# Tuning an antibody Fv against glutathione peroxidase

The target is glutathione peroxidase: MAVKDLVNNSIDENTVTIFSKSWCPHCKAAKALFEAKYPDVQKKIFELDLMDEGAEIQNYLYEKTGQRTVPNVFVKKEHIGGNDDTQAANKSGKLQTLINA

The starting Fv, with its heavy chain (HC) and light chain (LC) each numbered sequentially: VH: QVQLVQSGAEVKKPGSSVKVSCKASGYSKTGNTISWVRQAPGQGLEWIGGIHLGTGGTNYNAKFQGRVTITVDKSTTTAYMELSSLRSEDTAVYFCARVVMGSAGIKDAVWGQGTTVTVSS VL: DIQMTQSPSSLSASVGDRVTITCKASQSIYYYLAWYQQKPGKAPKFLIYAAHKRQSGVPDRFSGSGSGTDFTLTISSLQPEDFATYFCQQLMSPPPTFGQGTKLEIK

Computed backbone of the complex, before any changes:
């Protein structure tokens, strides 16, 4: 299975897609935000440290977005960024606007 | 389904080392964590460290940094914890636990039966 | 390190009682908290994860609640097999520290 297809299809098919590592506190904070504010929204979460393809996915995400780091967050196909970007997008109302559109 | 079987009890002298094994029996998947936790007589639980089965990455409680080494042999599905420079205060039951991670954090933990380590002169 | 403080240290109760045990984190751990049950001479048994989700096979008289820093474990109607020591554990940040335990004894 091509990693590109996995990543792109998941972003296209889900309202929220988060590329995460299970031990990462910043990833945990981002996931907690969506659980608290948008518990019923369709989400797909990849724990890259628990997947054989994890490193290859992360390399493709870097090619796609310029971001090497986790969490790597997408909402309604739009690249939001990392945890700081996600928290800021929540505070500004951008996440709500994207999700409700 | 998954069971963890630990090596037998150990009696050690101060200054020596102990190596406890933890073998997964039954079917198990890679990509999870083996954690080591100890419990001194009549005391609570103290996390020692862990190893990620997929990456081999280790994390240690700073209290044990420099005295503990955690390893895994993937071919035998066996994790090991070695504690050196033993003191009487290291007398405890040592547990391994296989932690299954999910998107909402830990979603399962299966514990070994425990290994009693007694450190006495 | 994130410190976990449990209350009470011990508790006496009768079969049929409702029991509440609390756990307080020194900083926010969101919902990354687990509860364990331990009987004398045995390994801990995993009860609750993500603060409120019961592990498979755990009776529904056990419930967890809370988020942030303040968490509770409730046993709605005590059974004879519930007399044990209960521990919380934070799983937000290494090291994943435990509370000191709450010993639940028969009255």
């Amino acid at each position: 299975m091509a990693v590109k297809d996995l990543v792109n299809n998941s972003i296209d098919e889900n309202t929220v897609t988060i590329f995460s590592k299970s031990w990462c506190p910043h990833c945990k904070a981002a996931k907690a935000l969506f659980e608290a504010k948008y518990p019923d929204v369709q989400k797909k979460i990849f724990e890259l440290d628990l997947m054989d393809e994890g490193a290859e996915i992360q390399n493709y995400l870097y090619e796609k977005t310029g971001q090497r780091t986790v969490p790597n967050v997408f909402v309604k196909k739009e690249h939001i960024g990392g945890n700081d970007d996600t928290q800021a997008a929540n505070k500004s109302g951008k996440l709500q606007t994207l999700i409700n559109a | 389904q998954v069971q963890l079987v630990q090596s037998g009890a150990e009696v050690k002298k101060p200054g020596s080392s102990v190596k406890v094994s933890c073998k997964a029996s039954g079917y198990s998947k890679t990509g999870n964590t083996i954690s080591w936790v100890r419990q001194a007589p009549g005391q609570g639980l103290e996390w020692i460290g862990g190893i990620h089965l997929g990456t081999g990455g280790t994390n240690y409680n700073a209290k044990f940094q420099g005295r503990v080494t955690i390893t895994v042999d993937k071919s035998t599905t066996t994790a090991y914890m070695e504690l050196s420079s033993l003191r009487s205060e290291d007398t405890a039951v040592y547990f391994c636990a296989r932690v299954v991670m999910g998107s909402a954090g830990i979603k399962d933990a299966v514990w070994g039966q425990g290994t009693t380590v007694t450190v006495s002169s | 390190d994130i410190q976990m403080t449990q209350s009470p240290s011990s508790l006496s109760a009768s079969v049929g009682d409702r029991v509440t045990i609390t756990c307080k984190a020194s900083q926010s751990i969101y919902y990354y908290l687990a509860w364990y049950q331990q009987k004398p001479g045995k390994a801990p048994k995993f009860l609750i994860y993500a603060a409120h989700k019961r592990q498979s096979g755990v009776p529904d008289r056990f419930s967890g609640s809370g988020s942030g820093t303040d968490f509770t474990l409730t046993i709605s109607s005590l059974q004879p097999e519930d007399f044990a020591t209960y521990f919380c554990q934070q799983l937000m940040s290494p090291p994943p520290t435990f509370g000191q335990g709450t010993k639940l004894e028969i009255k």

All structures here are computed rather than measured, as is every verdict on whether a substitution strengthens, weakens or preserves binding.

## CDR-H3 and the light-chain loops

According to the prediction, the HC G102H variant binds the target about as well as the starting design, which remains the running best. In CDR-H3, the glycine only grazes target E47, and the histidine instead brushes the target loop residues S22 and L50. Next door, HC M101 gains packing against target L50. The much larger side chain seems to be tolerated, but the rearranged contacts bring no clear benefit.

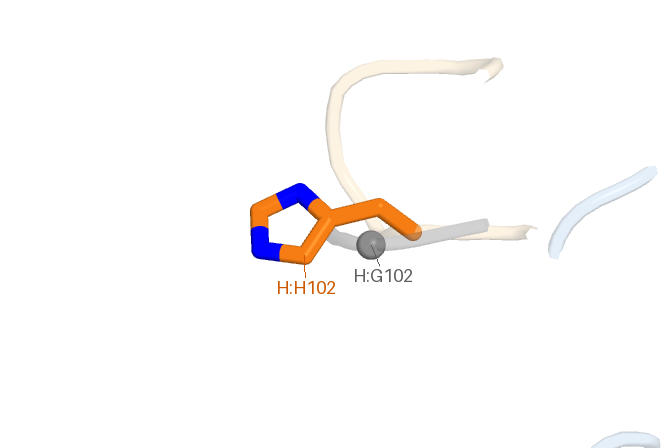
HC G102H, with the old residue in gray and the new one in orange; target residues, blue in these close-ups, are too distant to be drawn here. The close-ups each come from a single predicted structure, whose polar contacts are dashed; the text goes by what most predictions agree on, which may be fewer bonds.

Given HC G102K together with LC Y31L, the model would expect diminished binding. Beforehand, LC Y31 in CDR-L1 lies against A32 and E35 on a target helix, while HC G102 has only its glancing contact with target E47. The variant cannot be placed reliably on the target, so its contacts are unknown. Leucine may cover the helix less well than a flat aromatic ring, but the new lysine could also be responsible. Neither substitution is kept.

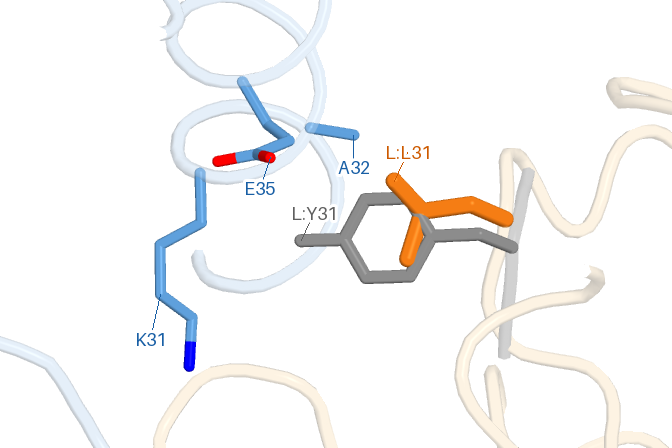
LC Y31L beside target K31, A32 and E35.

Scoring LC Y31S with LC M92E suggests much poorer binding to the target, and the pair is dropped. Serine removes the ring that rests on target A32 and E35. In CDR-L3, LC M92 packs against target P25 and K28 and hydrogen-bonds to that lysine through its backbone. Glutamate might look like a good partner for a lysine, but it replaces a nonpolar chain well suited to a proline ring and the lysine's hydrocarbon stem. Lost packing is a plausible cause, although there is no trustworthy pose and the two effects cannot be separated.

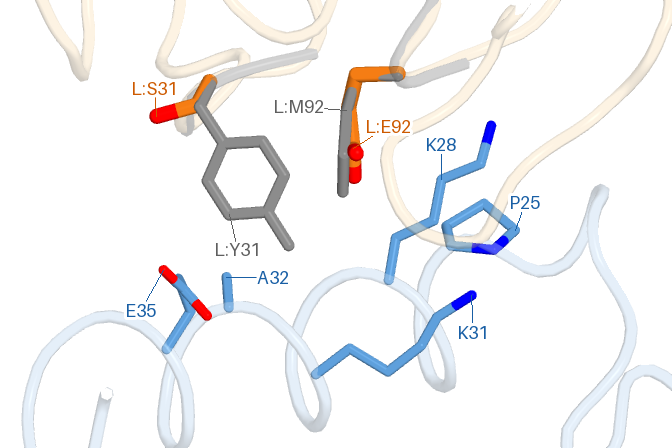
LC M92E and LC Y31S, laid onto the earlier design's pose, with target P25, K28, K31, A32 and E35.

LC Y30R versus the running best comes out heavily in favor of the running best for predicted binding. This CDR-L1 tyrosine sits on target A29 and A32, whose small methyl groups let a ring come close to the helix. With arginine, the model finds no convincing way to dock the Fv. A flexible, charged side chain is probably a poor match for that nonpolar patch, and the tyrosine stays.

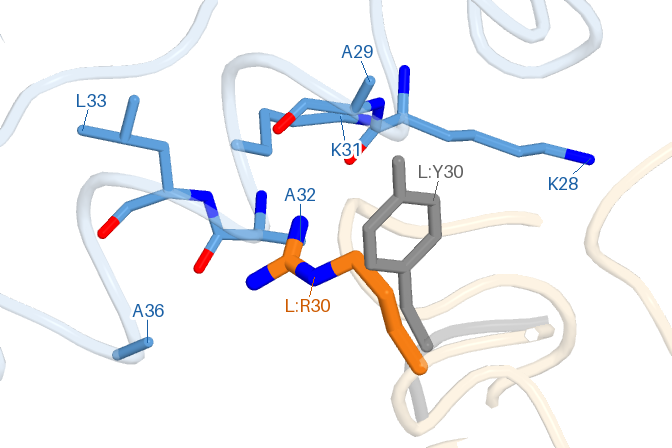
LC Y30R, laid onto the earlier design's pose, with target residues including K28, A29, K31 and A32.

## CDR-L3 and the heavy-chain loops

For the Fv in complex with the target, LC P96Y is predicted to enhance affinity. The proline in CDR-L3 makes no consistent contact with the target, whereas the tyrosine reaches far enough to brush target W23 and K28. It may fill some space at the interface, or removing the proline may let the loop settle differently. Such light contacts do not establish the cause. This variant becomes the running best.

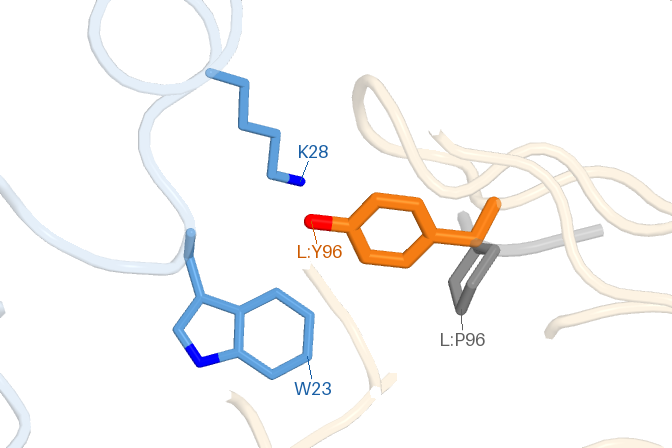
LC P96Y with target W23 and K28.

According to the prediction, adding LC P94T leaves binding about where the running best has it. Neither proline nor threonine at this CDR-L3 position keeps in contact with the target, so there is no direct interaction to win or lose. Removing a proline from this loop is apparently not helpful in itself, and LC P94 is retained.

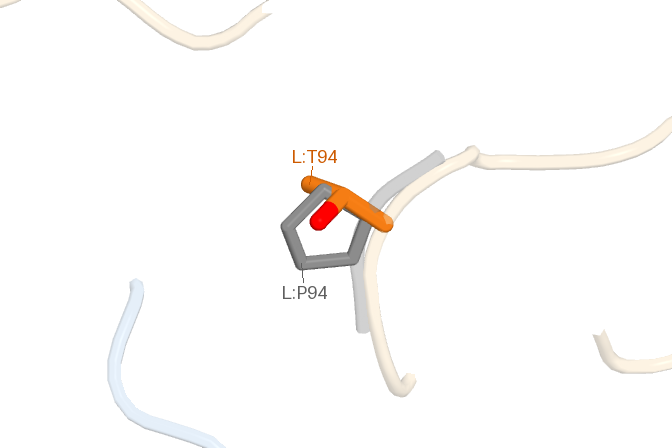
LC P94T, with no target residue near enough to be drawn.

Given HC I106V and LC Y96L, the model would expect weaker binding. HC position 106, in CDR-H3, has no lasting target contact with either side chain. At LC position 96, leucine packs against target W23 more firmly than tyrosine does, but the light contact with target K28 disappears. The loss could reflect the missing aromatic ring or an indirect effect of trimming HC I106. Either way, closer packing on the tryptophan does not guarantee a better design, and both substitutions are discarded.

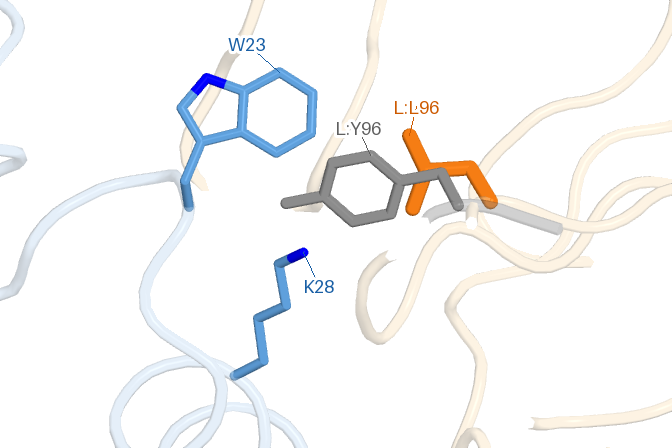
LC Y96L with target W23 and K28.

Scoring HC T33L suggests essentially unchanged binding. This CDR-H1 position does not steadily engage the target as either threonine or leucine. The added hydrophobic bulk seems to find nothing useful to rest on, so the running best keeps threonine.

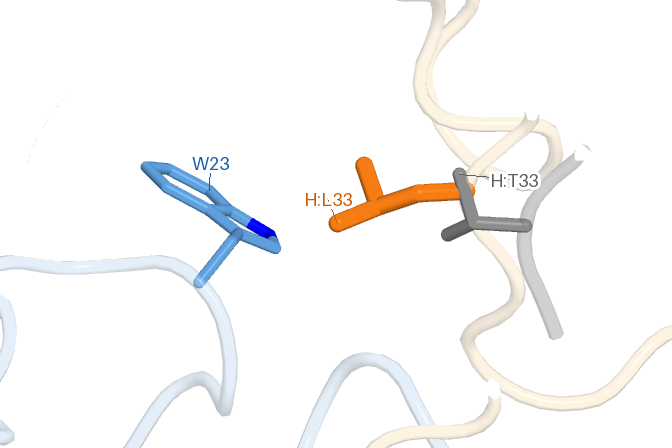
HC T33L shown with target W23.

LC L91E versus the running best is roughly a tie in predicted binding. Both residues hydrogen-bond to target K28 through the CDR-L3 backbone, which probably explains why such a large change in side-chain chemistry matters so little. Elsewhere, HC S103 loses its packing against target I45 without an evident penalty. The glutamate is not carried forward.

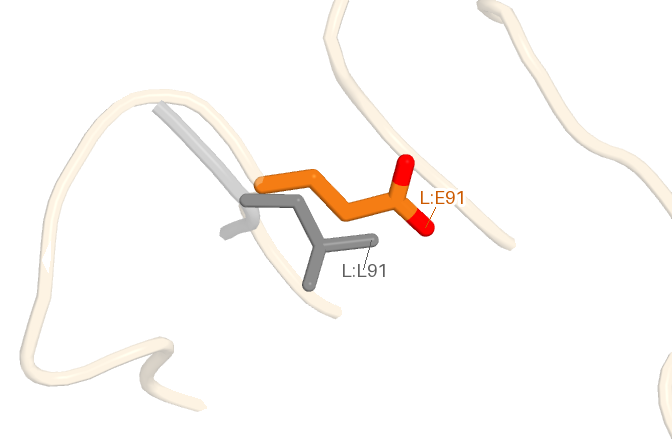
LC L91E, with no target residue within drawing range.

For the modelled complex, LC L91Q is an approximately affinity-neutral change. The backbone hydrogen bond to target K28 again survives, and HC H52 in CDR-H2 picks up packing against target L50. Nonpolar, acidic and neutral polar side chains all fare alike here, which fits a position that contributes mainly through its backbone. LC L91 stays.

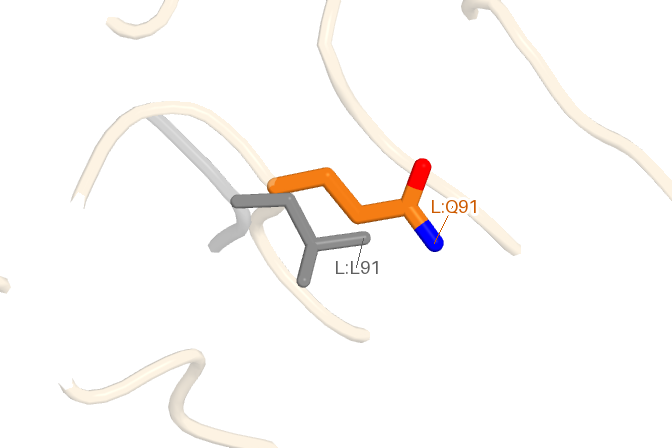
LC L91Q, with no target residue close enough to appear.

## CDR-L1 and the target helix

According to the prediction, the LC Y30I variant binds far worse than the running best and is set aside. The tyrosine covers target A29 and A32, while the isoleucine variant has no dependable pose. Since arginine also fares badly here, unwanted charge cannot be the whole explanation, and hydrophobicity alone appears insufficient. The likelier requirement is a broad, flat ring that can lie across the alanines.

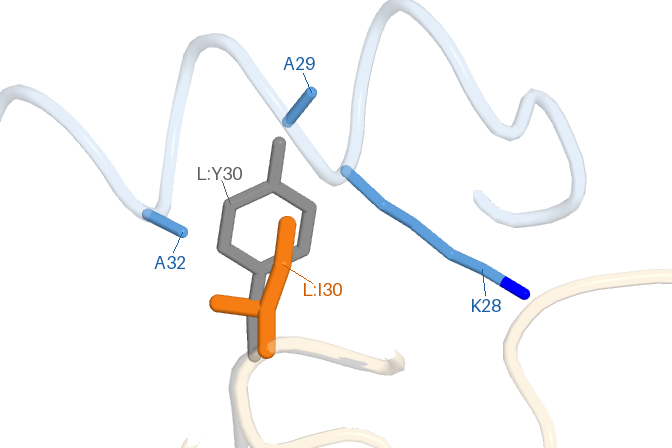
LC Y30I, laid onto the earlier design's pose, with target K28, A29 and A32.

Given LC Y32E, the model would expect sharply diminished binding. LC Y32 both packs against target K28 and hydrogen-bonds to its backbone. Glutamate lacks the ring and, when charged, cannot donate a hydrogen bond as the tyrosine hydroxyl can. You might hope for a salt bridge to the lysine, but no reliable complex emerges to support one, and the substitution is rejected.

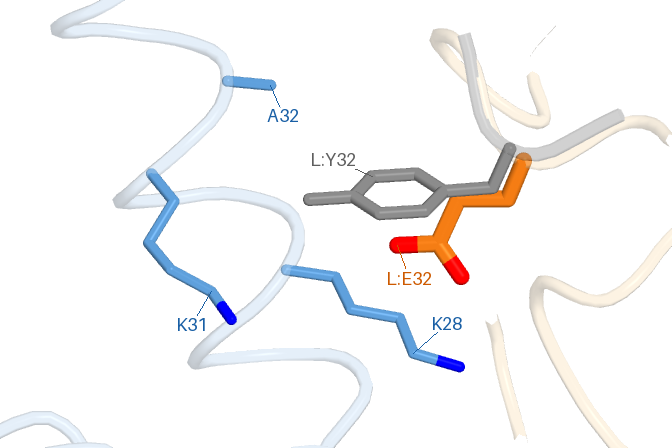
LC Y32E, laid onto the earlier design's pose, with target K28, K31 and A32.

Scoring LC Y32M suggests poorer binding, though the drop is less severe than with glutamate. The pose is again too uncertain to read contacts from. Methionine could plausibly keep some nonpolar contact with target K28, but it has no hydroxyl to offer that residue's backbone. Both results point to a need for tyrosine's combination of packing and hydrogen bonding, and LC Y32 remains.

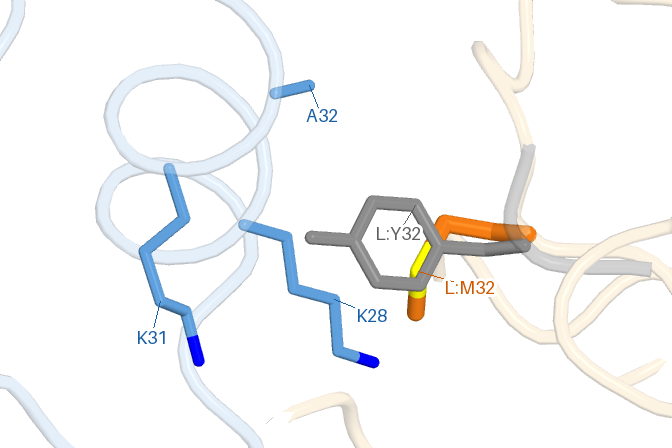
LC Y32M, laid onto the earlier design's pose, beside target K28, K31 and A32.

## CDR-H1 and CDR-L3 near target W23 and P25

HC T33I plus LC S93L versus the running best gives the advantage in predicted binding to the variant. HC I33 packs against target W23, where threonine has no stable contact. In CDR-L3, LC L93 settles onto target P25, which serine only skims. Elsewhere, HC T30 gains packing with target L50, and HC H52 with target D49. Both substitutions bring nonpolar side chains against target rings, a reasonable source of the gain, but neither is tested alone. Both join LC Y96 in the running best.

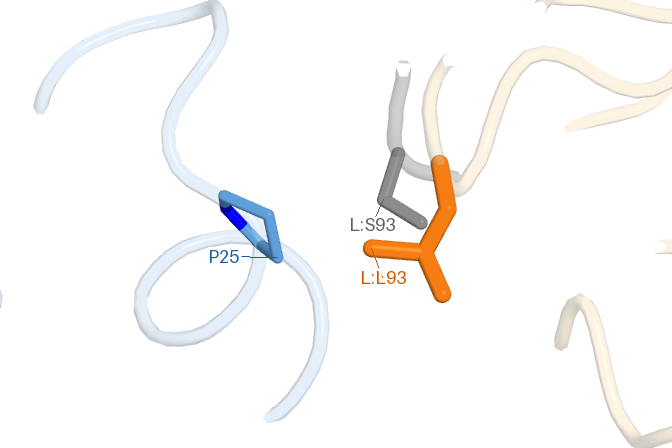
LC S93L with target P25.

For the Fv bound to the target, HC I33V is computed to be affinity-enhancing, and it is carried forward. Valine is a carbon smaller and gives up the isoleucine's packing against target W23. Meanwhile, HC N32 takes over from HC T30 in contacting target L50. The smaller side chain may let CDR-H1 sit more comfortably, but the contacts alone do not explain the improvement. Direct packing from this position onto the tryptophan looks dispensable.

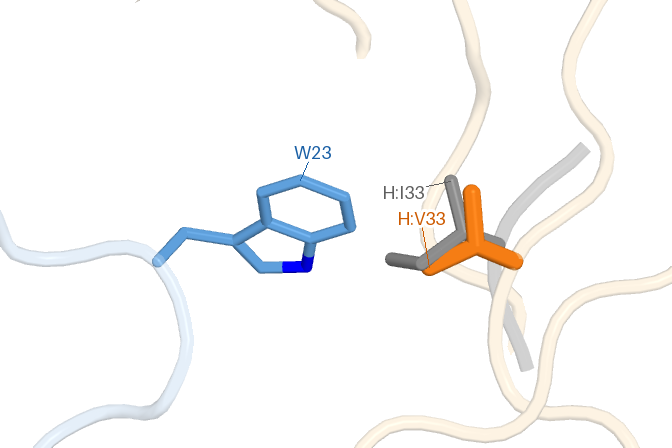
HC I33V shown with target W23.

## The interface as a whole

The overall best design carries HC T33V, LC S93L and LC P96Y. It is predicted to bind far better than the starting Fv, with moderate confidence in the modelled interface.

Its sequence: VH: QVQLVQSGAEVKKPGSSVKVSCKASGYSKTGNVISWVRQAPGQGLEWIGGIHLGTGGTNYNAKFQGRVTITVDKSTTTAYMELSSLRSEDTAVYFCARVVMGSAGIKDAVWGQGTTVTVSS VL: DIQMTQSPSSLSASVGDRVTITCKASQSIYYYLAWYQQKPGKAPKFLIYAAHKRQSGVPDRFSGSGSGTDFTLTISSLQPEDFATYFCQQLMLPPYTFGQGTKLEIK

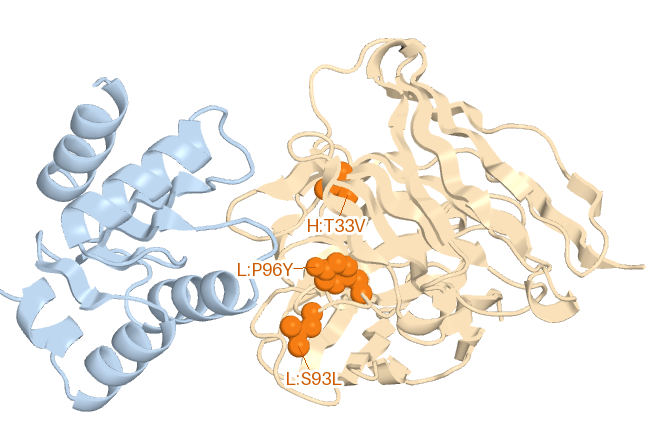
The whole final complex, with the target in pale blue, the Fv in pale orange and the side chains that differ from the start as orange spheres.

The predictions favor a binder that covers the target helix with aromatic side chains: LC Y30 on target A29 and A32, and LC Y32 packing and hydrogen-bonding at target K28. LC Y31 and the nonpolar LC M92 also look worth keeping, although that evidence comes from paired substitutions. LC position 91 holds target K28 through its backbone and tolerates varied side chains. On the heavy-chain side of the final model, HC H52 hydrogen-bonds to target D49 and HC S103 to target K31 and E47, while HC N32 and M101 rest on target L50 and S22, respectively. None of these heavy-chain positions is tested by substitution.

Around that core, the predictions prefer tyrosine at LC 96 and valine over isoleucine at HC 33, though neither makes a firm target contact in the final model. Leucine at LC 93 suits target P25, even if its individual contribution is unresolved. They argue against trading the CDR-L1 rings for charged or aliphatic side chains, adding an acid merely because target K28 is nearby, and pursuing tighter packing on target W23 for its own sake.